Interviewer: The target is a cupin domain-containing protein from Actinomycetes: MTEPEEPPMSRTVLMDVPLAVPAGTERVQARRISMRPGVASGAHVHNCPVVGSIVAGSVVYQVAGEPARMLGPGDVFVEPAGVPVARFDAQDDGAVFLAYFLLRDGEEPAITGVDG

The starting design is a 94-residue minibinder: GKVLKLKLEGGKDVQPVYLNPGEVAKDGKSYEVYLNVPKELLKKYKSPEDLAKKALKEYLKKEKDAKFTDEVLSVEPTYELKNYVLLYIKVKKK

Predicted structure:
Amino acid sequence: MTEPEEPPMSRTVLMDVPLAVPAGTERVQARRISMRPGVASGAHVHNCPVVGSIVAGSVVYQVAGEPARMLGPGDVFVEPAGVPVARFDAQDDGAVFLAYFLLRDGEEPAITGVDG
Amino acid sequence: GKVLKLKLEGGKDVQPVYLNPGEVAKDGKSYEVYLNVPKELLKKYKSPEDLAKKALKEYLKKEKDAKFTDEVLSVEPTYELKNYVLLYIKVKKK
């Protein structure tokens, strides 16, 4: 029985989603964000699409009305503009993640809480 | 403007919709609104435009200072989740 030879490079699709961006989107701002253990985001909406991946720790990620998902190192996520996020909660080991904000000219990332 | 969680008529197990007012659209004559709606609720309305109008009416009852009306100019589904679909809506400015 022979083992398959390891390729010199491998590629794995982690996410492939349609992503409508607001008209005029022309910038990307990348941030490294750290959350201490147990920090909860609260329900919120971003003004711009956000794509990210977990570098360390773990997060419960839940879009309002959808199943929650536990994200750990190497997992990716997307938050389209206008989608309410119910939870983005660092767990007992905290979380560090990269977030890539897709912005219009002159725009800065912003969040708005969900009332009601 | 504020993002509101709204309950609309749609049967015995009415799930909330989420209305997120955006910005003045590129045409300068309309406002962008995002509406995240349950797929099950959408099925109970005769059109996405009708649902959008109902949601806008409920929003305007609660947000008197809104910069837009309930006059829907267009509705486009732009993102689909397991239970919800995001509608991108252009509405007439006040």
């Amino acid at each position: 029985m022979t083992e398959p030879e390891e390729p010199p490079m491998s590629r794995t699709v982690l996410m492939d989603v349609p992503l409508a961006v607001p008209a005029g989107t022309e910038r990307v701002q990348a941030r490294r964000i750290s959350m201490r253990p147990g920090v909860a985001s609260g329900a919120h909406v971003h003004n711009c699409p956000v794509v990210g991946s977990i570098v360390a720790g773990s997060v419960v990620y839940q879009v309002a009305g959808e199943p929650a998902r536990m994200l750990g190192p190497g997992d990716v996520f997307v938050e389209p503009a206008g989608v309410p996020v119910a939870r983005f909660d660092a767990q007992d080991d905290g979380a560090v993640f990269l977030a890539y904000f897709l912005l219009r000219d002159g725009e800065e990332p912003a969040i708005t809480g969900v009332d009601g | 403007g504020k993002v509101l969680k709204l309950k609309l008529e749609g049967g015995k197990d009415v799930q909330p919709v989420y209305l997120n007012p955006g910005e003045v659209a590129k045409d300068g004559k309309s406002y962008e609104v995002y509406l995240n709606v349950p797929k099950e609720l959408l099925k109970k309305y005769k059109s996405p435009e009708d649902l959008a109008k109902k949601a806008l009416k409920e929003y305007l009852k609660k947000e008197k200072d809104a910069k837009f009306t309930d006059e829907v100019l267009s509705v486009e589904p732009t993102y689909e989740l397991k239970n919800y679909v995001l509608l991108y809506i252009k509405v007439k400015k006040k």

Where do they meet?

Designer: On a largely nonpolar target surface that includes Val45, Val63, Val83 and Pro84, along with the loop around Glu66 and the tail around Asp115. All structures and outcomes here are computed predictions, unverified by measurement. Each mutant is compared with the parent, the best design so far.

Interviewer: What does glutamate in place of the binder's Val3 do?

Designer: It is expected to hurt. This loop valine rests against target Val45, Thr112 and Val114, and its backbone hydrogen-bonds with that of Asp115. The mutant cannot be placed reliably, but a charge probably suits this patch poorly.

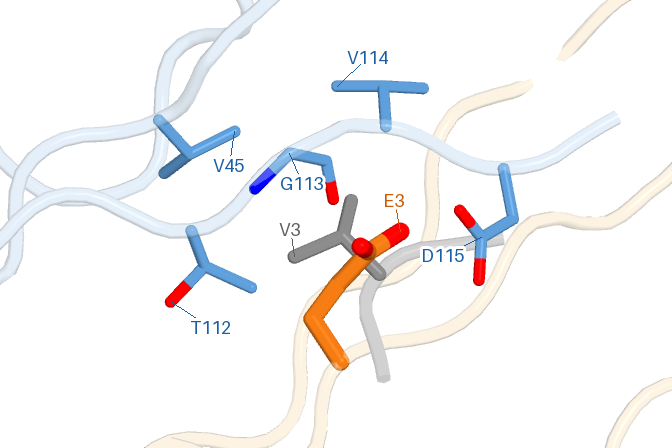
Glutamate in place of Val3, overlaid on the parent's pose near target Val45, Thr112 and Val114, with the old side chain gray, the new orange and target residues blue. Here and below, any dashes link polar atoms that lie close in one sampled model; the text follows the consensus of the predictions, so the two can differ.

Interviewer: And serine in place of Tyr18?

Designer: Computed binding goes down. From the second strand, tyrosine covers target Ala64, Pro84 and Val114. Serine is presumably too small to do so, though the mutant's placement is uncertain.

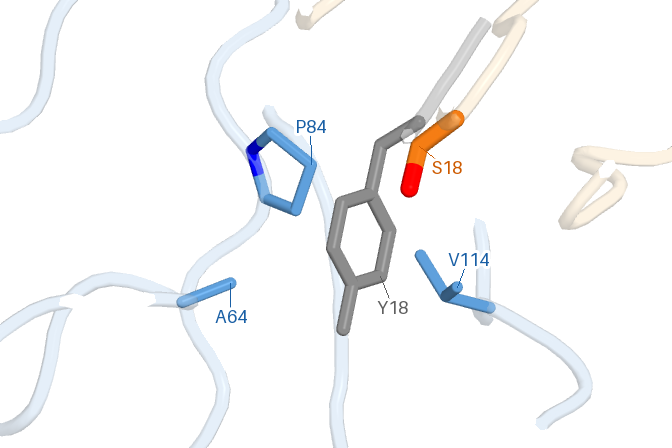
Serine in place of Tyr18, with target Ala64, Pro84 and Val114.

Interviewer: Glutamate in place of Lys82?

Designer: This is expected to help, and the mutant becomes the parent. Both loop residues touch target Pro67 and make a backbone hydrogen bond to Glu66. The change even brings two negative charges together, so the contacts don't explain the gain.

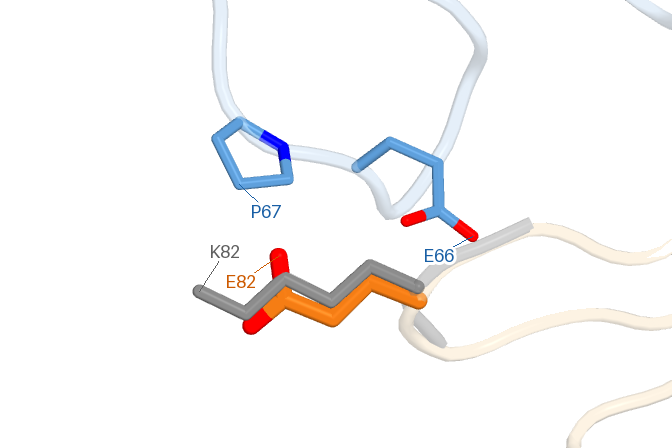
Glutamate in place of Lys82, with target Glu66 and Pro67.

Interviewer: What about arginine in place of Leu4?

Designer: The mutant is less likely to bind, by the model. This first-strand leucine only grazes target Asp115, and arginine finds no lasting partner, leaving the cause unclear.

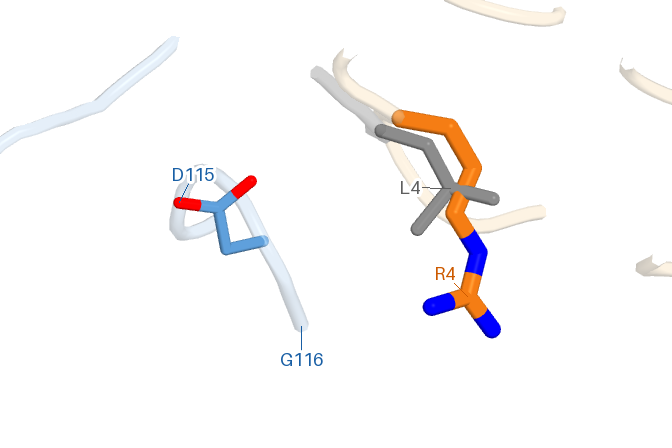
Arginine in place of Leu4, with target Asp115 and Gly116.

Interviewer: Valine in place of Leu81?

Designer: Computed binding goes down sharply. The loop leucine lies against target Val63 and Glu66. No dependable arrangement emerges with valine, which is also nonpolar but shorter, so reach may matter here.

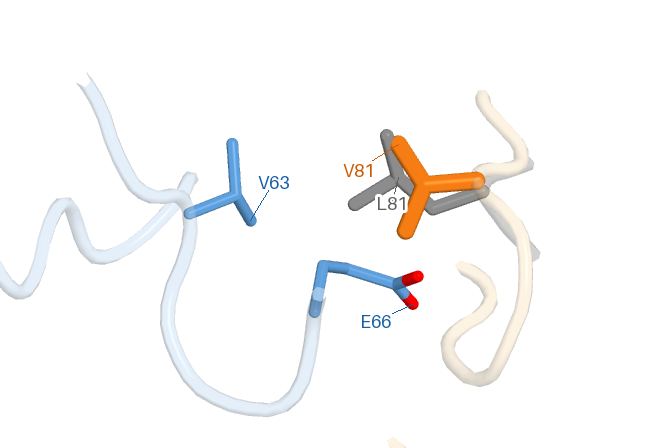
Valine in place of Leu81, with target Val63 and Glu66.

Interviewer: Leucine in place of Asn36, together with aspartate in place of Leu81?

Designer: The pair is expected to hurt badly. In the parent, third-strand Asn36 touches target Pro84, while the mutant's contacts are uncertain. Aspartate would plausibly be unwelcome beside the target's nonpolar Val63 and acidic Glu66, but the two changes cannot be separated.

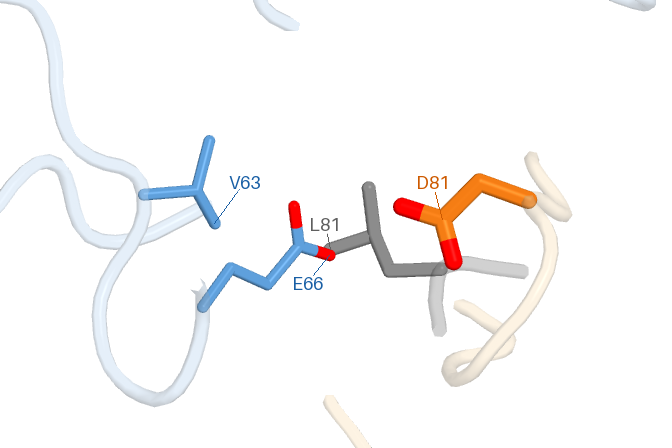
Aspartate in place of Leu81, with target Val63 and Glu66.

Interviewer: Arginine in place of Lys5, plus phenylalanine in place of Tyr84?

Designer: By the model, this mutant is far less likely to bind. First-strand Lys5 pairs backbones with target Asp115 and touches Gly116. Fifth-strand Tyr84 lies on target Gly65 and makes a backbone hydrogen bond to Glu66. Both changes are conservative, and without a trustworthy complex neither can be singled out.

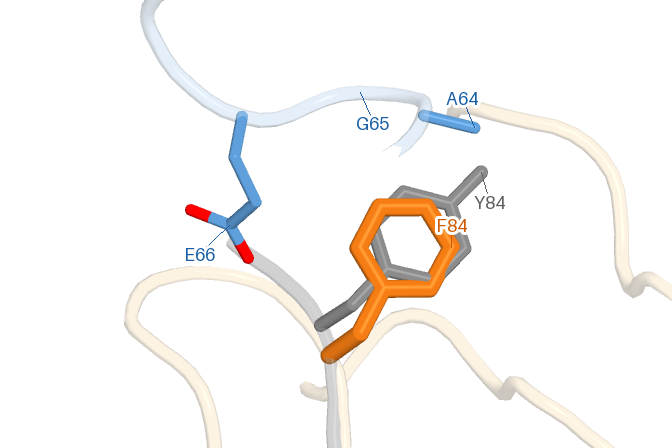
Phenylalanine in place of Tyr84, with target Ala64, Gly65 and Glu66.

Interviewer: Histidine in place of Tyr18, with arginine in place of Tyr79?

Designer: Computed binding drops steeply. Tyr18 normally covers its nonpolar patch, and fourth-strand Tyr79 meets target Pro80. The model settles on no clear placement, but either more polar replacement could spoil that packing.

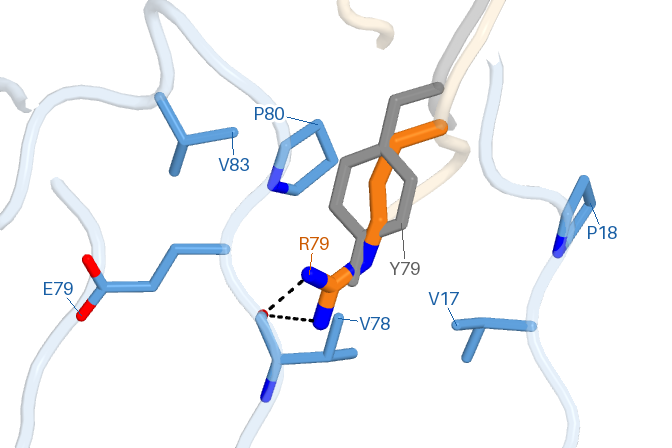
Arginine in place of Tyr79, with target Val17, Pro80 and Val83.

Interviewer: How does glutamine in place of Val3 fare?

Designer: Computed binding is about level, and the parent stays. Of valine's contacts, glutamine keeps only target Val114. Binder Tyr18 loses that same residue and Lys5 loses its bond to target Asp115, while binder Tyr79 gains target Val17. Since glutamine resembles an uncharged glutamate, charge may explain the earlier loss here.

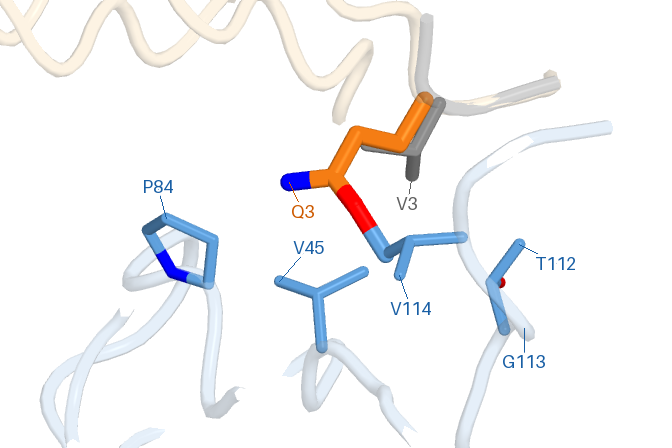
Glutamine in place of Val3, with target Val45, Thr112 and Val114.

Interviewer: Tyrosine in place of Leu4?

Designer: That is expected to hurt. Like leucine, tyrosine only brushes target Asp115. Binder Lys2 gains contact with that aspartate, but Val3 loses target Thr112, so the effect may be indirect.

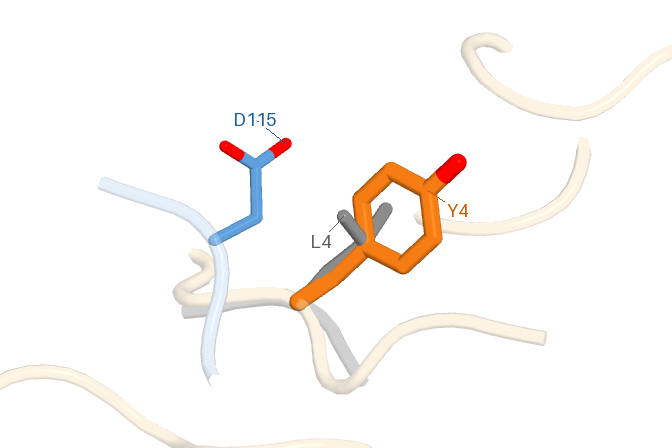
Tyrosine in place of Leu4, with target Asp115.

Interviewer: Phenylalanine in place of Asn36?

Designer: Computed binding goes up greatly, making this the parent. The ring keeps asparagine's contact with target Pro84 and also reaches Val63, while binder Tyr79 gains target Val83. A large hydrophobic side chain probably covers this nonpolar surface better than a small amide.

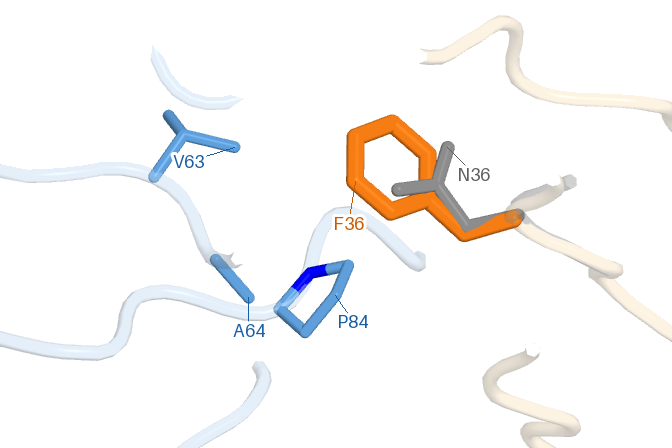
Phenylalanine in place of Asn36, with target Val63, Ala64 and Pro84.

Interviewer: And serine in place of that Phe36?

Designer: The mutant is much less likely to bind, by the model, so phenylalanine stays. Serine touches target Pro84 but misses Val63, supporting the case for nonpolar bulk. New contacts from binder Tyr34, Thr78 and Tyr88 around target Val21 and Pro22 do not compensate.

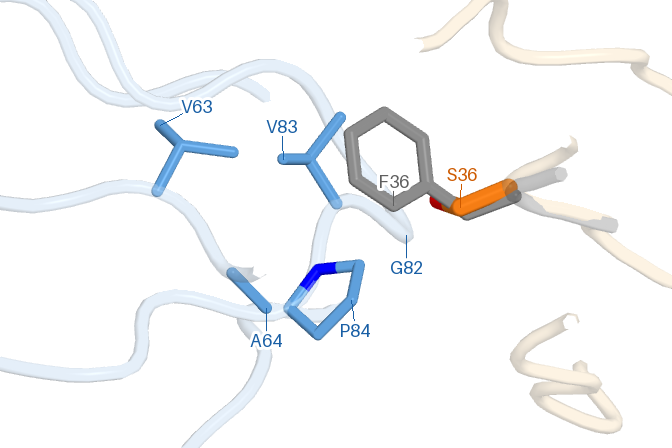
Serine in place of Phe36, with target Val63, Val83 and Pro84.

Interviewer: Isoleucine in place of Val3?

Designer: Computed binding falls. Isoleucine keeps target Val45 and Val114 but loses Thr112, and binder positions 3 and 5 both lose their backbone bonds to target Asp115. Glutamine loses these too, without penalty in an earlier parent, so they are not a full explanation.

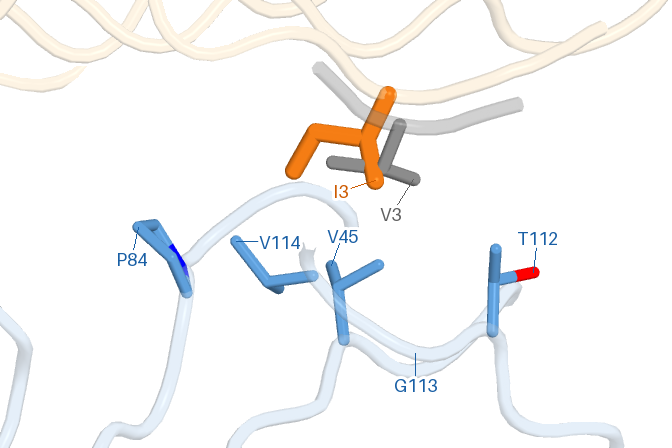
Isoleucine in place of Val3, with target Val45, Thr112 and Val114.

Interviewer: Tryptophan in place of Lys26, alongside lysine in place of Tyr84?

Designer: Together they are expected to hurt severely. Loop residue 26, previously skimming target Ala23 and Gly24, now meets Arg104 and Glu107. Lys84 trades tyrosine's contacts for a hydrogen bond to target Gly65's backbone and a salt bridge with Glu66. Meanwhile, binder Leu81 loses target Val63, and binder Glu82 loses its bond to target Glu66. Those losses may outweigh the gains, and either change could be responsible.

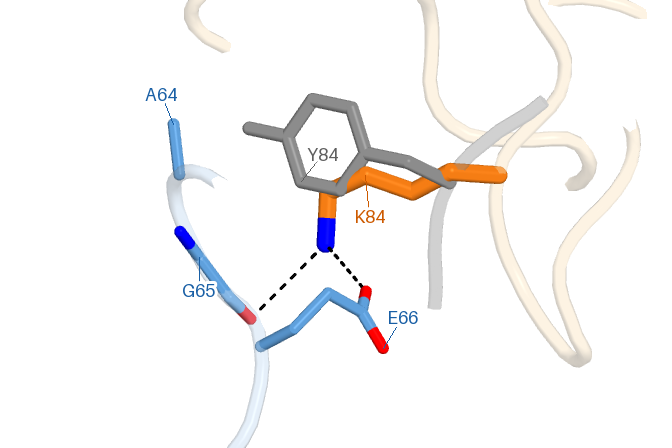
Lysine in place of Tyr84, with target Ala64, Gly65 and Glu66.

Interviewer: Threonine in place of Lys5?

Designer: Computed binding is essentially unchanged, and the parent keeps lysine. Contact with target Gly116 disappears, and binder Phe36 gains target Val83. The backbone bond to target Asp115 survives, perhaps because it needs no particular side chain.

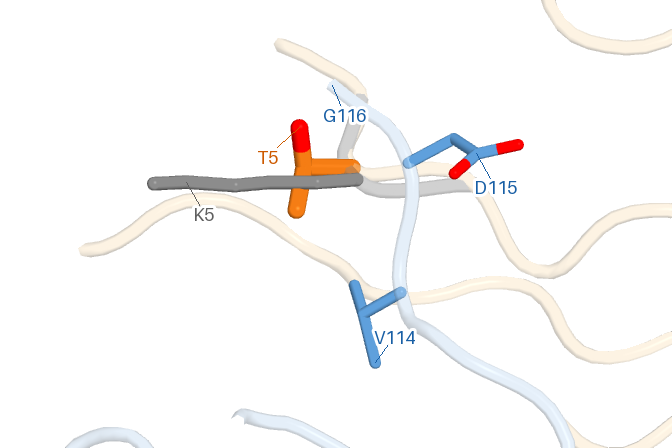
Threonine in place of Lys5, with target Val114, Asp115 and Gly116.

Interviewer: Serine in place of Asn20, with tyrosine in place of Asn83?

Designer: This mutant is more likely to bind, by the model, and both changes carry forward. Second-strand residue 20 hardly reaches target Val45 and Gly82 either way. In the loop, Tyr83 gives up asparagine's hydrogen bond to target Gly65, keeps the Glu66 contacts and adds Pro67. Binder Phe36 also gains target Val83. Aromatic rings often sit well against proline, but neither change is assessed alone.

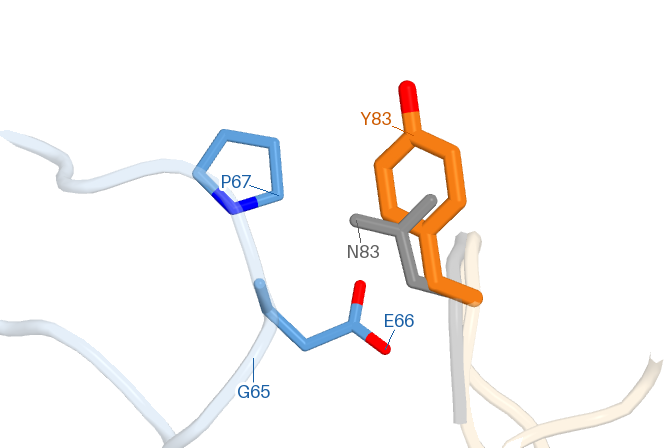
Tyrosine in place of Asn83, with target Gly65, Glu66 and Pro67.

Interviewer: Which design ranks highest overall?

Designer: The one carrying Ser20, Phe36, Glu82 and Tyr83, which has a confidently modelled interface and computed binding far above the start: GKVLKLKLEGGKDVQPVYLSPGEVAKDGKSYEVYLFVPKELLKKYKSPEDLAKKALKEYLKKEKDAKFTDEVLSVEPTYELEYYVLLYIKVKKK

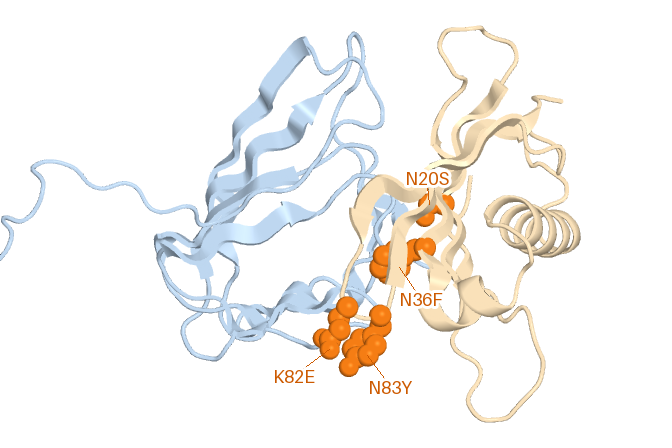
The whole final complex, with the target pale blue, the binder pale orange and side chains that differ from the start as orange spheres.

Interviewer: What does this target want from a binder?

Designer: The predictions favor nonpolar coverage of target Val63, Val83 and Pro84, with phenylalanine at binder position 36, leucine at 81 and tyrosine at 18. Along the target's Glu66 loop, they favor backbone hydrogen bonds from binder positions 82 to 84, and glutamate over lysine at 82. Tyrosines at 79, 83 and 84 look suitable, though that evidence comes from paired changes. At the target's tail, the model prefers valine or glutamine at binder position 3 and leucine at 4, and accepts lysine or threonine at 5.

The predictions argue against shrinking binder residues 18, 36 or 81, against glutamate or isoleucine at 3, and against arginine or tyrosine at 4. They also give no reason to add positive charge simply because an acidic target residue is nearby.